# Side-chain chemistry at a nanobody interface with guanylate kinase

The site studied here, on guanylate kinase from Hamiltosporidium, poses a problem of mixed chemistry. Its helices place hydrophobic side chains among lysines and polar groups, while its loops carry both acidic and basic residues. A binder must cover the nonpolar patches without burying charges that lack a partner.

Target sequence: MYVVISGPSGSGKSSVIKLLMANNTNIKFSISYTTRQKRCEEKENIDYHFVSKETFLEMVKQKRFVEYTLYNDNYYGTPFCEEHENEIIIFDLDRNGVKSLMNSGVKCLFIYIHCDVENLKERLYKRLGNSISQENLNDIEKRISRIEKDLEVFRKEDYDLVVENSDLYQTYKTVEEFILNK

Starting design, a 123-residue nanobody: QVQLVESGGGLAKPGGSLRLSCVATGTISDGSRRGWYRQAPGKDRELVAEISTFGRTNYADSVKGRFTISRDDAKNAVYLQMSDLKSEDTAVYYCNIIEFTYPGSRFRREDYWGQGTRVTVSS

Structure prediction before any mutation:
Amino acid sequence: MYVVISGPSGSGKSSVIKLLMANNTNIKFSISYTTRQKRCEEKENIDYHFVSKETFLEMVKQKRFVEYTLYNDNYYGTPFCEEHENEIIIFDLDRNGVKSLMNSGVKCLFIYIHCDVENLKERLYKRLGNSISQENLNDIEKRISRIEKDLEVFRKEDYDLVVENSDLYQTYKTVEEFILNK
Amino acid sequence: QVQLVESGGGLAKPGGSLRLSCVATGTISDGSRRGWYRQAPGKDRELVAEISTFGRTNYADSVKGRFTISRDDAKNAVYLQMSDLKSEDTAVYYCNIIEFTYPGSRFRREDYWGQGTRVTVSS
Repeated sequence: MYVVISGPSGSGKSSVIKLLMANNTNIKFSISYTTRQKRCEEKENIDYHFVSKETFLEMVKQKRFVEYTLYNDNYYGTPFCEEHENEIIIFDLDRNGVKSLMNSGVKCLFIYIHCDVENLKERLYKRLGNSISQENLNDIEKRISRIEKDLEVFRKEDYDLVVENSDLYQTYKTVEEFILNK
Repeated sequence: QVQLVESGGGLAKPGGSLRLSCVATGTISDGSRRGWYRQAPGKDRELVAEISTFGRTNYADSVKGRFTISRDDAKNAVYLQMSDLKSEDTAVYYCNIIEFTYPGSRFRREDYWGQGTRVTVSS
């Protein structure tokens, strides 16, 4: 079964996904492909599937990616995964990846981790504490702008579950119960 | 750099008890699974017990009711209390910690293994 977990930056979706995997042996994630050169501290098939640009573009031609992007002259792609018996494959996709998977006809659950924008803004500024710099302010304003843009295009009806993340453990439990009862 | 240090193995008589300990050096993320595996001579490594972040346990059928796994996150530790030991429990026991992280915009799984501690059960 495919499960897509979406949400704005800072919503806590990565923490929810980590807990789902740490508490359920049948919940896995897709390892991404990249054309970037492997760094010495990275491991093949753990950090990425490292491939040539030629191989990556052939995979694009074969429609093997749920989504892909070009960043700093290197490709990054999230592959479709063959479903094994009783496995749950989690994807963390942006809105374009969600739409792509919705239109593909693959059976999937779509879950959105919602966060109150004002509470999120407060958390972001609070992380600065007393260390306010123009660079840090610019970074936060960029994140807020992206979050507001995501919320403008967010449509609750596109998702099978929408959860407000005010308490990580409760959010995790709600998502887990929803996934495992399907 | 995470390293696992196992202790508590040794020689036991049938019906006896041992307590295995495993302590991790370094920092482990909030989301981890911890476990004990064993490998008898000439056999494949098998799961003995595992424990999730929130305390869910899973045991091999051969050890249910005899072995108890526990964890102490403050000490970065996982323990295996072994009771009613049998000769078929003779093996090298390996500690395992699986850490889930999110570096950049991707998910990552890292498996850490101890070097093993020998358990011998003989009459």

Residues are numbered sequentially along each chain, not by an antibody scheme. All structures, and all verdicts on whether a substitution strengthened, weakened or maintained binding, came from computation rather than measurement. Each step modified the working design, the best-ranked sequence up to that point.

## 1. Arg108 to Lys

Binder Arg108, in CDR3, lay against target Ile46 and formed a salt bridge with Asp47. With Lys there, the variant ranked far below the starting design, and no reliable complex was predicted. Since the charge was conserved, the reach or broad hydrogen-bonding face of the guanidinium group probably mattered.

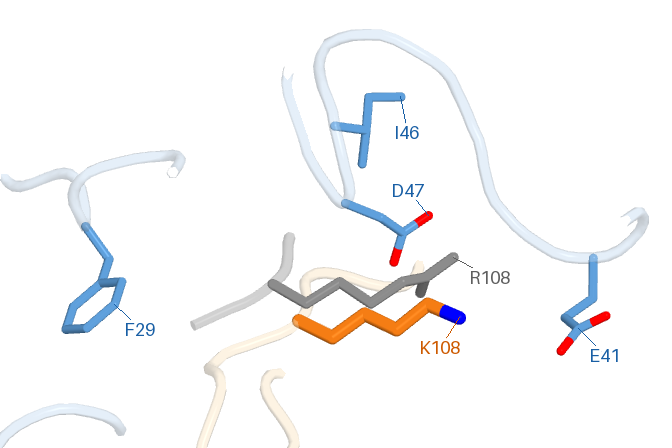
Arg108 to Lys near target Phe29, Ile46 and Asp47, with the old side chain gray, the new one orange and target residues blue. Each close-up shows one of several predicted models, with close polar atoms joined by dashes; the discussion ignores those that don't recur across predictions.

## 2. Tyr102 to Thr

Tyr102, also in CDR3, touched target Ser14 and hydrogen-bonded to Asp92. The Thr variant underperformed in silico, and its placement was uncertain. The shorter side chain presumably could not reach Asp92, a loss this version of the interface may have been unable to absorb.

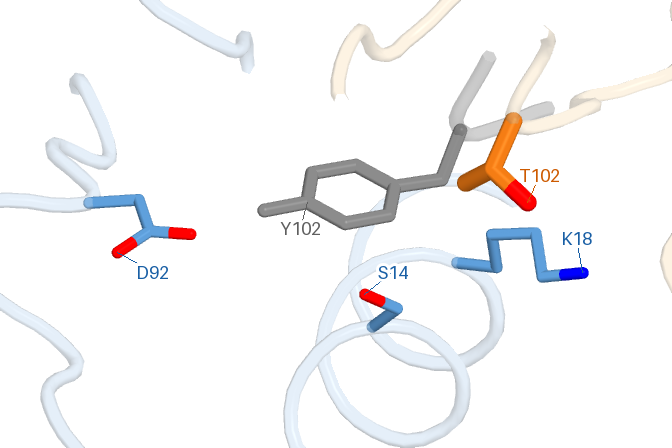
Tyr102 to Thr beside target Ser14, Lys18 and Asp92.

## 3. Gly31 to Asn, Phe54 to Leu and Phe107 to Tyr

Gly31 in CDR1 grazed target Ala22. Phe54 in CDR2 covered target Leu19, Tyr169 and Tyr172, with a backbone hydrogen bond to Asn23, while Phe107 in CDR3 contacted Ser14, Ile17, Met21, Phe29 and Asp92. The combination scored far below the working design. It gave no trustworthy pose, and no single substitution could be blamed.

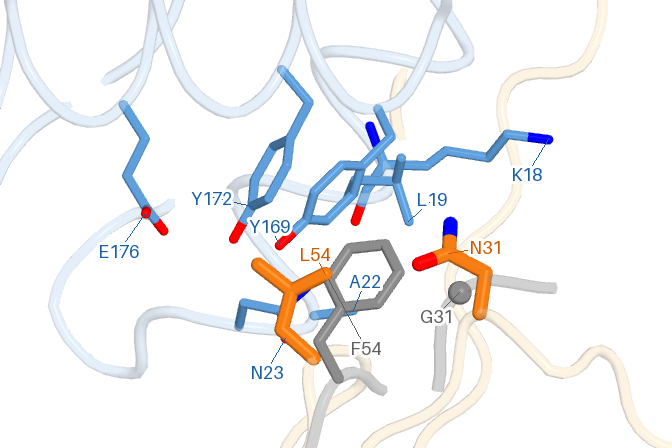
Phe54 to Leu and Gly31 to Asn, overlaid on the earlier pose near target Leu19, Ala22, Tyr169 and Tyr172.

## 4. Thr101 to Asp

Thr101 in CDR3 made only marginal contact with target Lys18. Asp ranked much lower and left the binding mode unresolved. The contacts did not explain this, since a neighbouring lysine might have welcomed an acid; the carboxylate may have disturbed the loop.

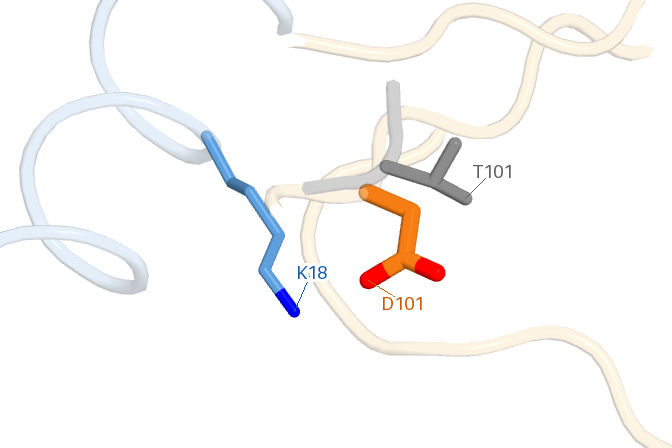
Thr101 to Asp next to target Lys18.

## 5. Gly31 to Ile

Gly31, lacking a side chain, had only its slight contact with target Ala22. The Ile variant outperformed the starting sequence in silico and became the working design.

Ile31 rested against target Lys18 and Leu19, probably adding useful nonpolar contact with the helix. Binder Tyr102 also reached target Lys18, and binder Arg33 exchanged packing on target Ala22 for a hydrogen bond to its backbone, although CDR3 lost some contacts with target Asp47 and Phe29.

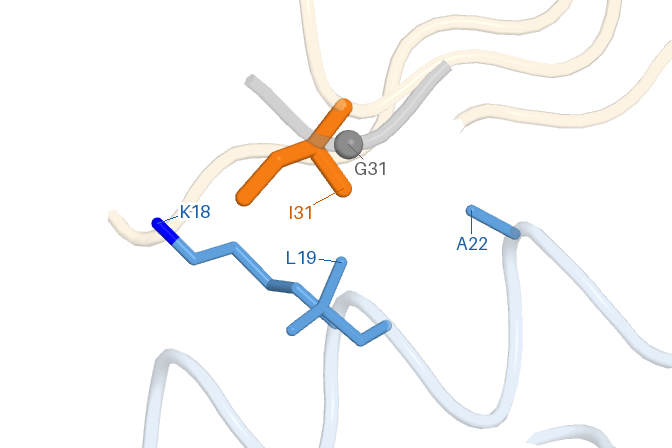
Gly31 to Ile alongside target Lys18, Leu19 and Ala22.

## 6. Phe54 to Glu

The ring of binder Phe54 lay over target Leu19, Tyr169 and Tyr172. Replacing it with Glu gave a design that ranked higher, and the substitution was carried forward with Ile31.

Glu54 formed a salt bridge with target Lys173 and hydrogen bonds with Tyr169 and, through its backbone, Asn23. Binder Arg56 gained a hydrogen bond to target Asn24, while binder Tyr102 lost its bond to target Asp92. Polar pairing apparently suited this spot better than hydrophobic cover, despite the nearby negative charge of target Glu176.

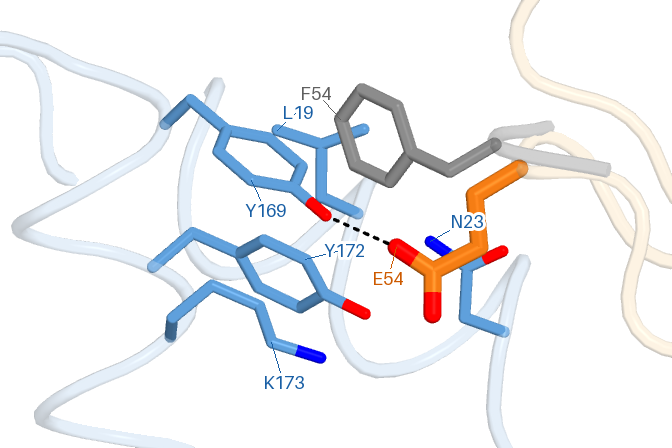
Phe54 to Glu among target Asn23, Tyr169, Tyr172 and Lys173.

## 7. Phe100 to Leu

Phe100 in CDR3 lay across target Lys18, Met21 and Ala22. Leu scored far below it, with no dependable model of the complex. Hydrophobicity alone seemed insufficient, perhaps because a broad, flat ring fitted this helical surface better.

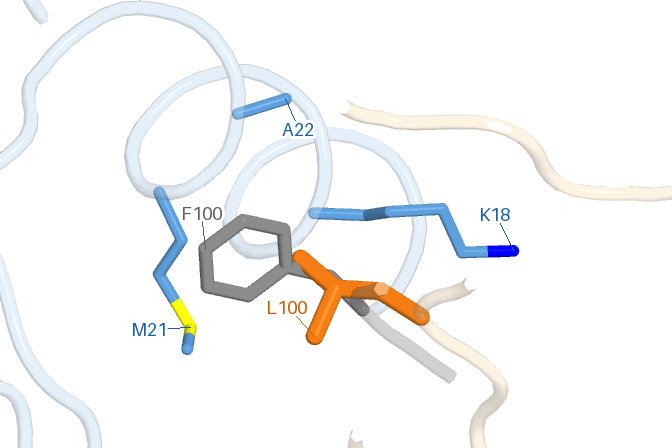
Phe100 to Leu facing target Lys18, Met21 and Ala22.

## 8. Ser52 to Ile, Tyr102 to Arg and Arg106 to Gly

Ser52 in CDR2 hydrogen-bonded to target Asn23, and Tyr102 touched Ser14 and Lys18. Arg106 in CDR3 formed salt bridges with target Glu42 and Asp47 and leaned on Tyr48. The variant ranked far lower and could not be placed convincingly. Losing a hydroxyl, losing salt bridges or adding a cation near target Lys18 could each have contributed.

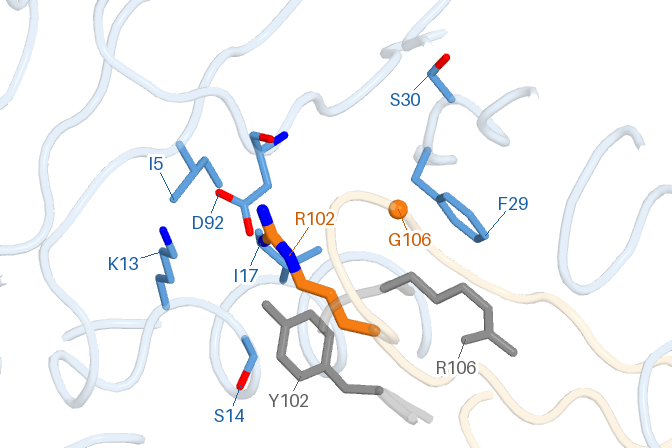
Arg106 to Gly and Tyr102 to Arg, overlaid on the earlier pose near target Ser14, Ile17, Phe29 and Asp92.

## 9. Ile31 to Thr, Glu54 to Leu and Tyr102 to Ile

Binder Ile31 contacted target Lys18, Glu54 paired with target Tyr169 and Lys173, and Tyr102 touched target Ser14 and Lys18. Together the substitutions underperformed badly in silico.

Thr31 and Ile102 kept their predecessors' partners. Leu54 lay against target Asn23, Tyr169 and Tyr172 without the salt bridge, and binder Arg56 lost hydrogen bonds to target Asn24 and Tyr172. The thinner polar network was a plausible cause, though not an isolated one.

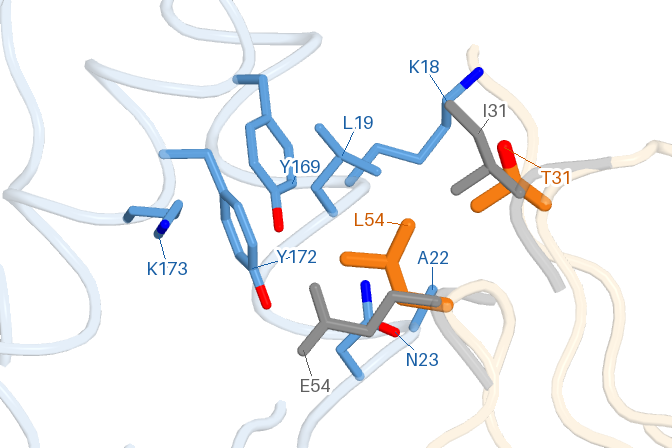
Glu54 to Leu and Ile31 to Thr, with target Lys18, Asn23, Tyr169 and Lys173.

## 10. Arg108 to Phe

Arg108 still contacted target Ile46 and paired with Asp47. The Phe variant fell far below the working design, and its pose was unreliable. A ring could offer packing but no salt bridge; together with the Lys result, this suggested a need for arginine's combination of charge and shape.

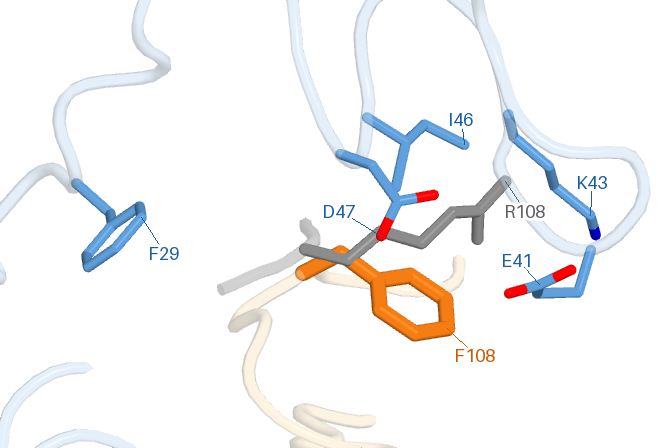
Arg108 to Phe near target Lys43, Ile46 and Asp47.

## 11. Tyr102 to Leu

Binder Tyr102 sat against target Ser14 and Lys18. With Leu, the design scored much lower. The new side chain only brushed those residues, and binder Phe107 and Arg108 lost contact with target Asp92 and Ile46, respectively. Although Glu54 gained a hydrogen bond to target Tyr172, CDR3 appeared less well seated.

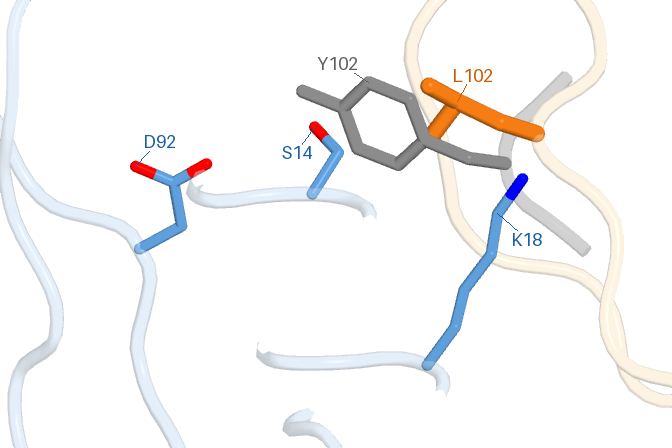
Tyr102 to Leu beside target Ser14, Lys18 and Asp92.

## 12. Ser32 to Trp, Arg106 to Ala and Arg108 to Tyr

Binder Ser32 in CDR1 skimmed target Ala22, while Arg106 and Arg108 both formed salt bridges with target Asp47, and Arg106 also with Glu42. The variant ranked far lower, without a credible bound arrangement. Leaving the acidic loop unpaired was a likely cause, but the bulk of Trp could also have interfered.

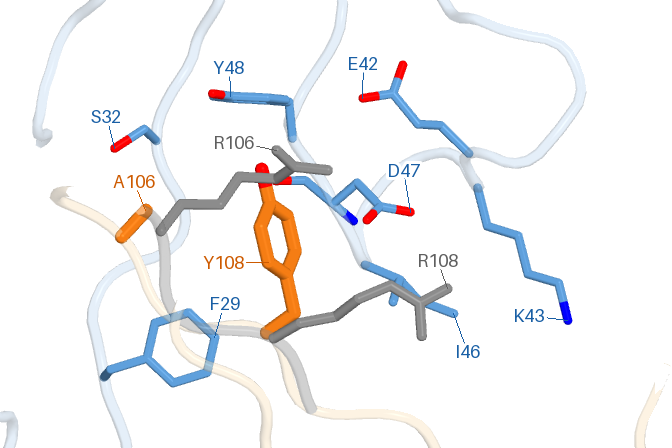
Arg108 to Tyr and Arg106 to Ala, overlaid on the earlier pose near target Glu42, Ile46, Asp47 and Tyr48.

## 13. Thr53 to Leu, Asn58 to Lys and Phe107 to Pro

In CDR2, the Thr53 backbone hydrogen-bonded to target Asn23, and Asn58 had no persistent partner. Phe107 spanned target Ser14, Ile17, Lys18, Met21, Phe29 and Asp92. The variant scored above the working design and replaced it, so all three substitutions were retained.

Leu53 kept the Asn23 bond and added packing and a backbone-to-backbone hydrogen bond with target Ala22, while Lys58 found no lasting contact. Pro107 touched only target Phe29, but binder Tyr102 now reached target Ile17 and regained its bond to Asp92. Binder Arg106 lost its salt bridge with target Glu42. Closer CDR2 contact or a reshaped CDR3 may have helped; their contributions could not be separated.

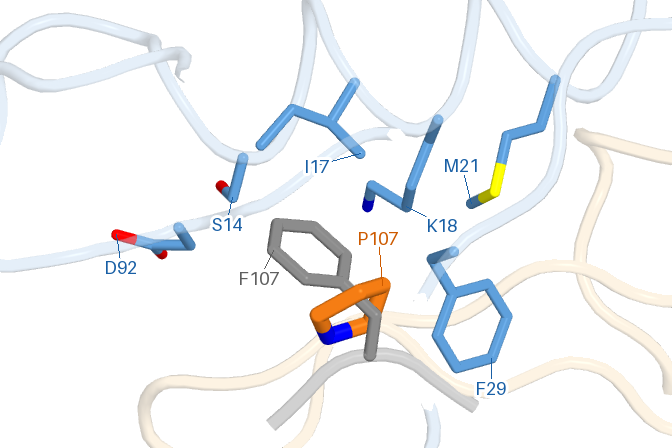
Phe107 to Pro with target Ser14, Ile17, Met21, Phe29 and Asp92.

## 14. Thr101 to Ser

Binder Thr101 remained at the fringe of target Lys18. The Ser variant ranked about level with the working design, which was kept. Ser made the same faint contact, suggesting that the methyl group was dispensable and that a small neutral residue was tolerated where Asp was not.

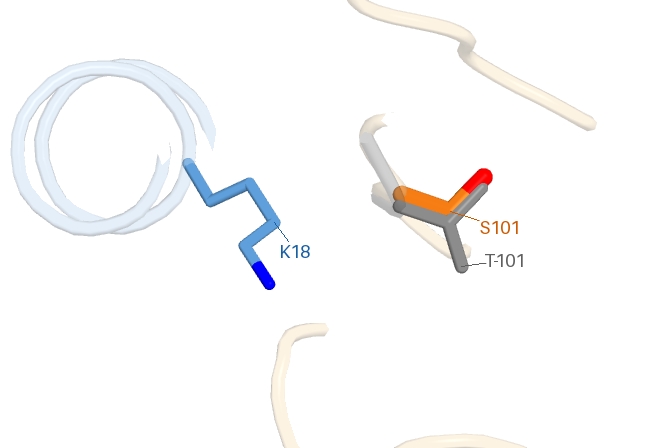
Thr101 to Ser next to target Lys18.

## 15. Tyr102 to Thr

Tyr102 now contacted target Ser14, Ile17 and Lys18 and hydrogen-bonded to Asp92. Thr scored about the same, and the working design kept Tyr.

Thr102 retained only Ser14 and Lys18. Elsewhere, binder Glu50 gained a hydrogen bond to target Thr25, and binder Arg56 and Phe100 gained packing on target Asn23 and Lys18, respectively. Such compensation may explain why a substitution that was costly in step 2 was neutral in this background.

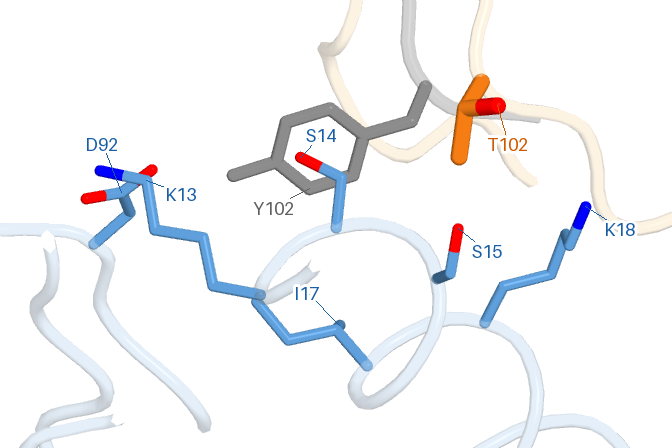
Tyr102 to Thr among target Ser14, Ile17, Lys18 and Asp92.

## 16. Ser32 to Thr, Glu54 to Phe and Pro107 to Val

Binder Ser32 lightly touched target Ala22, Glu54 paired with target Tyr169 and Lys173, and Pro107 met target Phe29. This combination underperformed in silico by a wide margin.

Thr32 stayed peripheral, Val107 added contact with target Ile17 and Met21, and Phe54 covered target Leu19, Tyr169 and Tyr172. However, the Lys173 salt bridge disappeared, and binder Tyr102 lost target Ile17. Reversing step 6 probably contributed, though the other substitutions may have shared the cost.

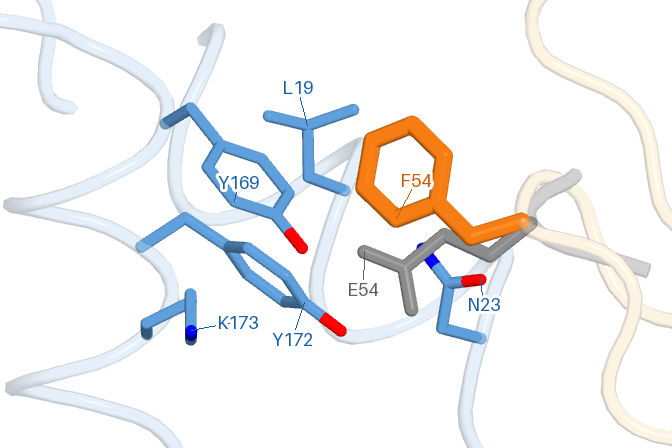
Glu54 to Phe among target Leu19, Tyr169, Tyr172 and Lys173.

## What the predictions favor

The best design came from step 13 and carried Ile31, Leu53, Glu54, Lys58 and Pro107. It ranked far above the start, with a confidently predicted interface.

Final sequence: QVQLVESGGGLAKPGGSLRLSCVATGTISDISRRGWYRQAPGKDRELVAEISLEGRTKYADSVKGRFTISRDDAKNAVYLQMSDLKSEDTAVYYCNIIEFTYPGSRPRREDYWGQGTRVTVSS

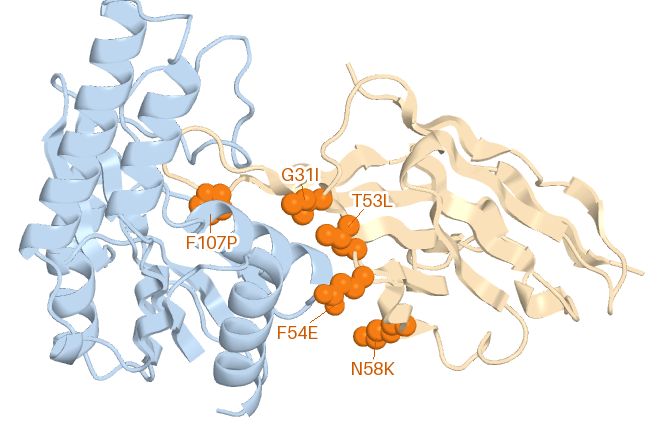
The final complex, with the target pale blue, the binder pale orange and side chains differing from the start as orange spheres.

Along the target helix from Lys18 to Ala22, the predictions favored nonpolar cover from Ile at binder position 31 and an aromatic ring at 100. Around target Asn23, Tyr169, Lys173 and Glu176, they favored a polar network in which Glu54 outranked Phe. Ser52, Arg56 and the backbone of position 53 supported that network, though their roles were not tested singly.

At the target's Asp47 loop, the models favored Arg at binder position 108, with Arg106 alongside and Glu110 pairing with target Lys43. Binder position 102 suited Tyr, with Thr tolerated only in the later background. Position 101 accepted a small hydroxyl side chain, and Pro107 was favored only as part of a combination.

The substitutions to avoid, on these predictions, were Lys or Phe at binder position 108, Leu at 100 or 102, and Asp at 101. Exchanging Glu54 for a hydrophobic residue or removing Arg106 also consistently accompanied large computed losses.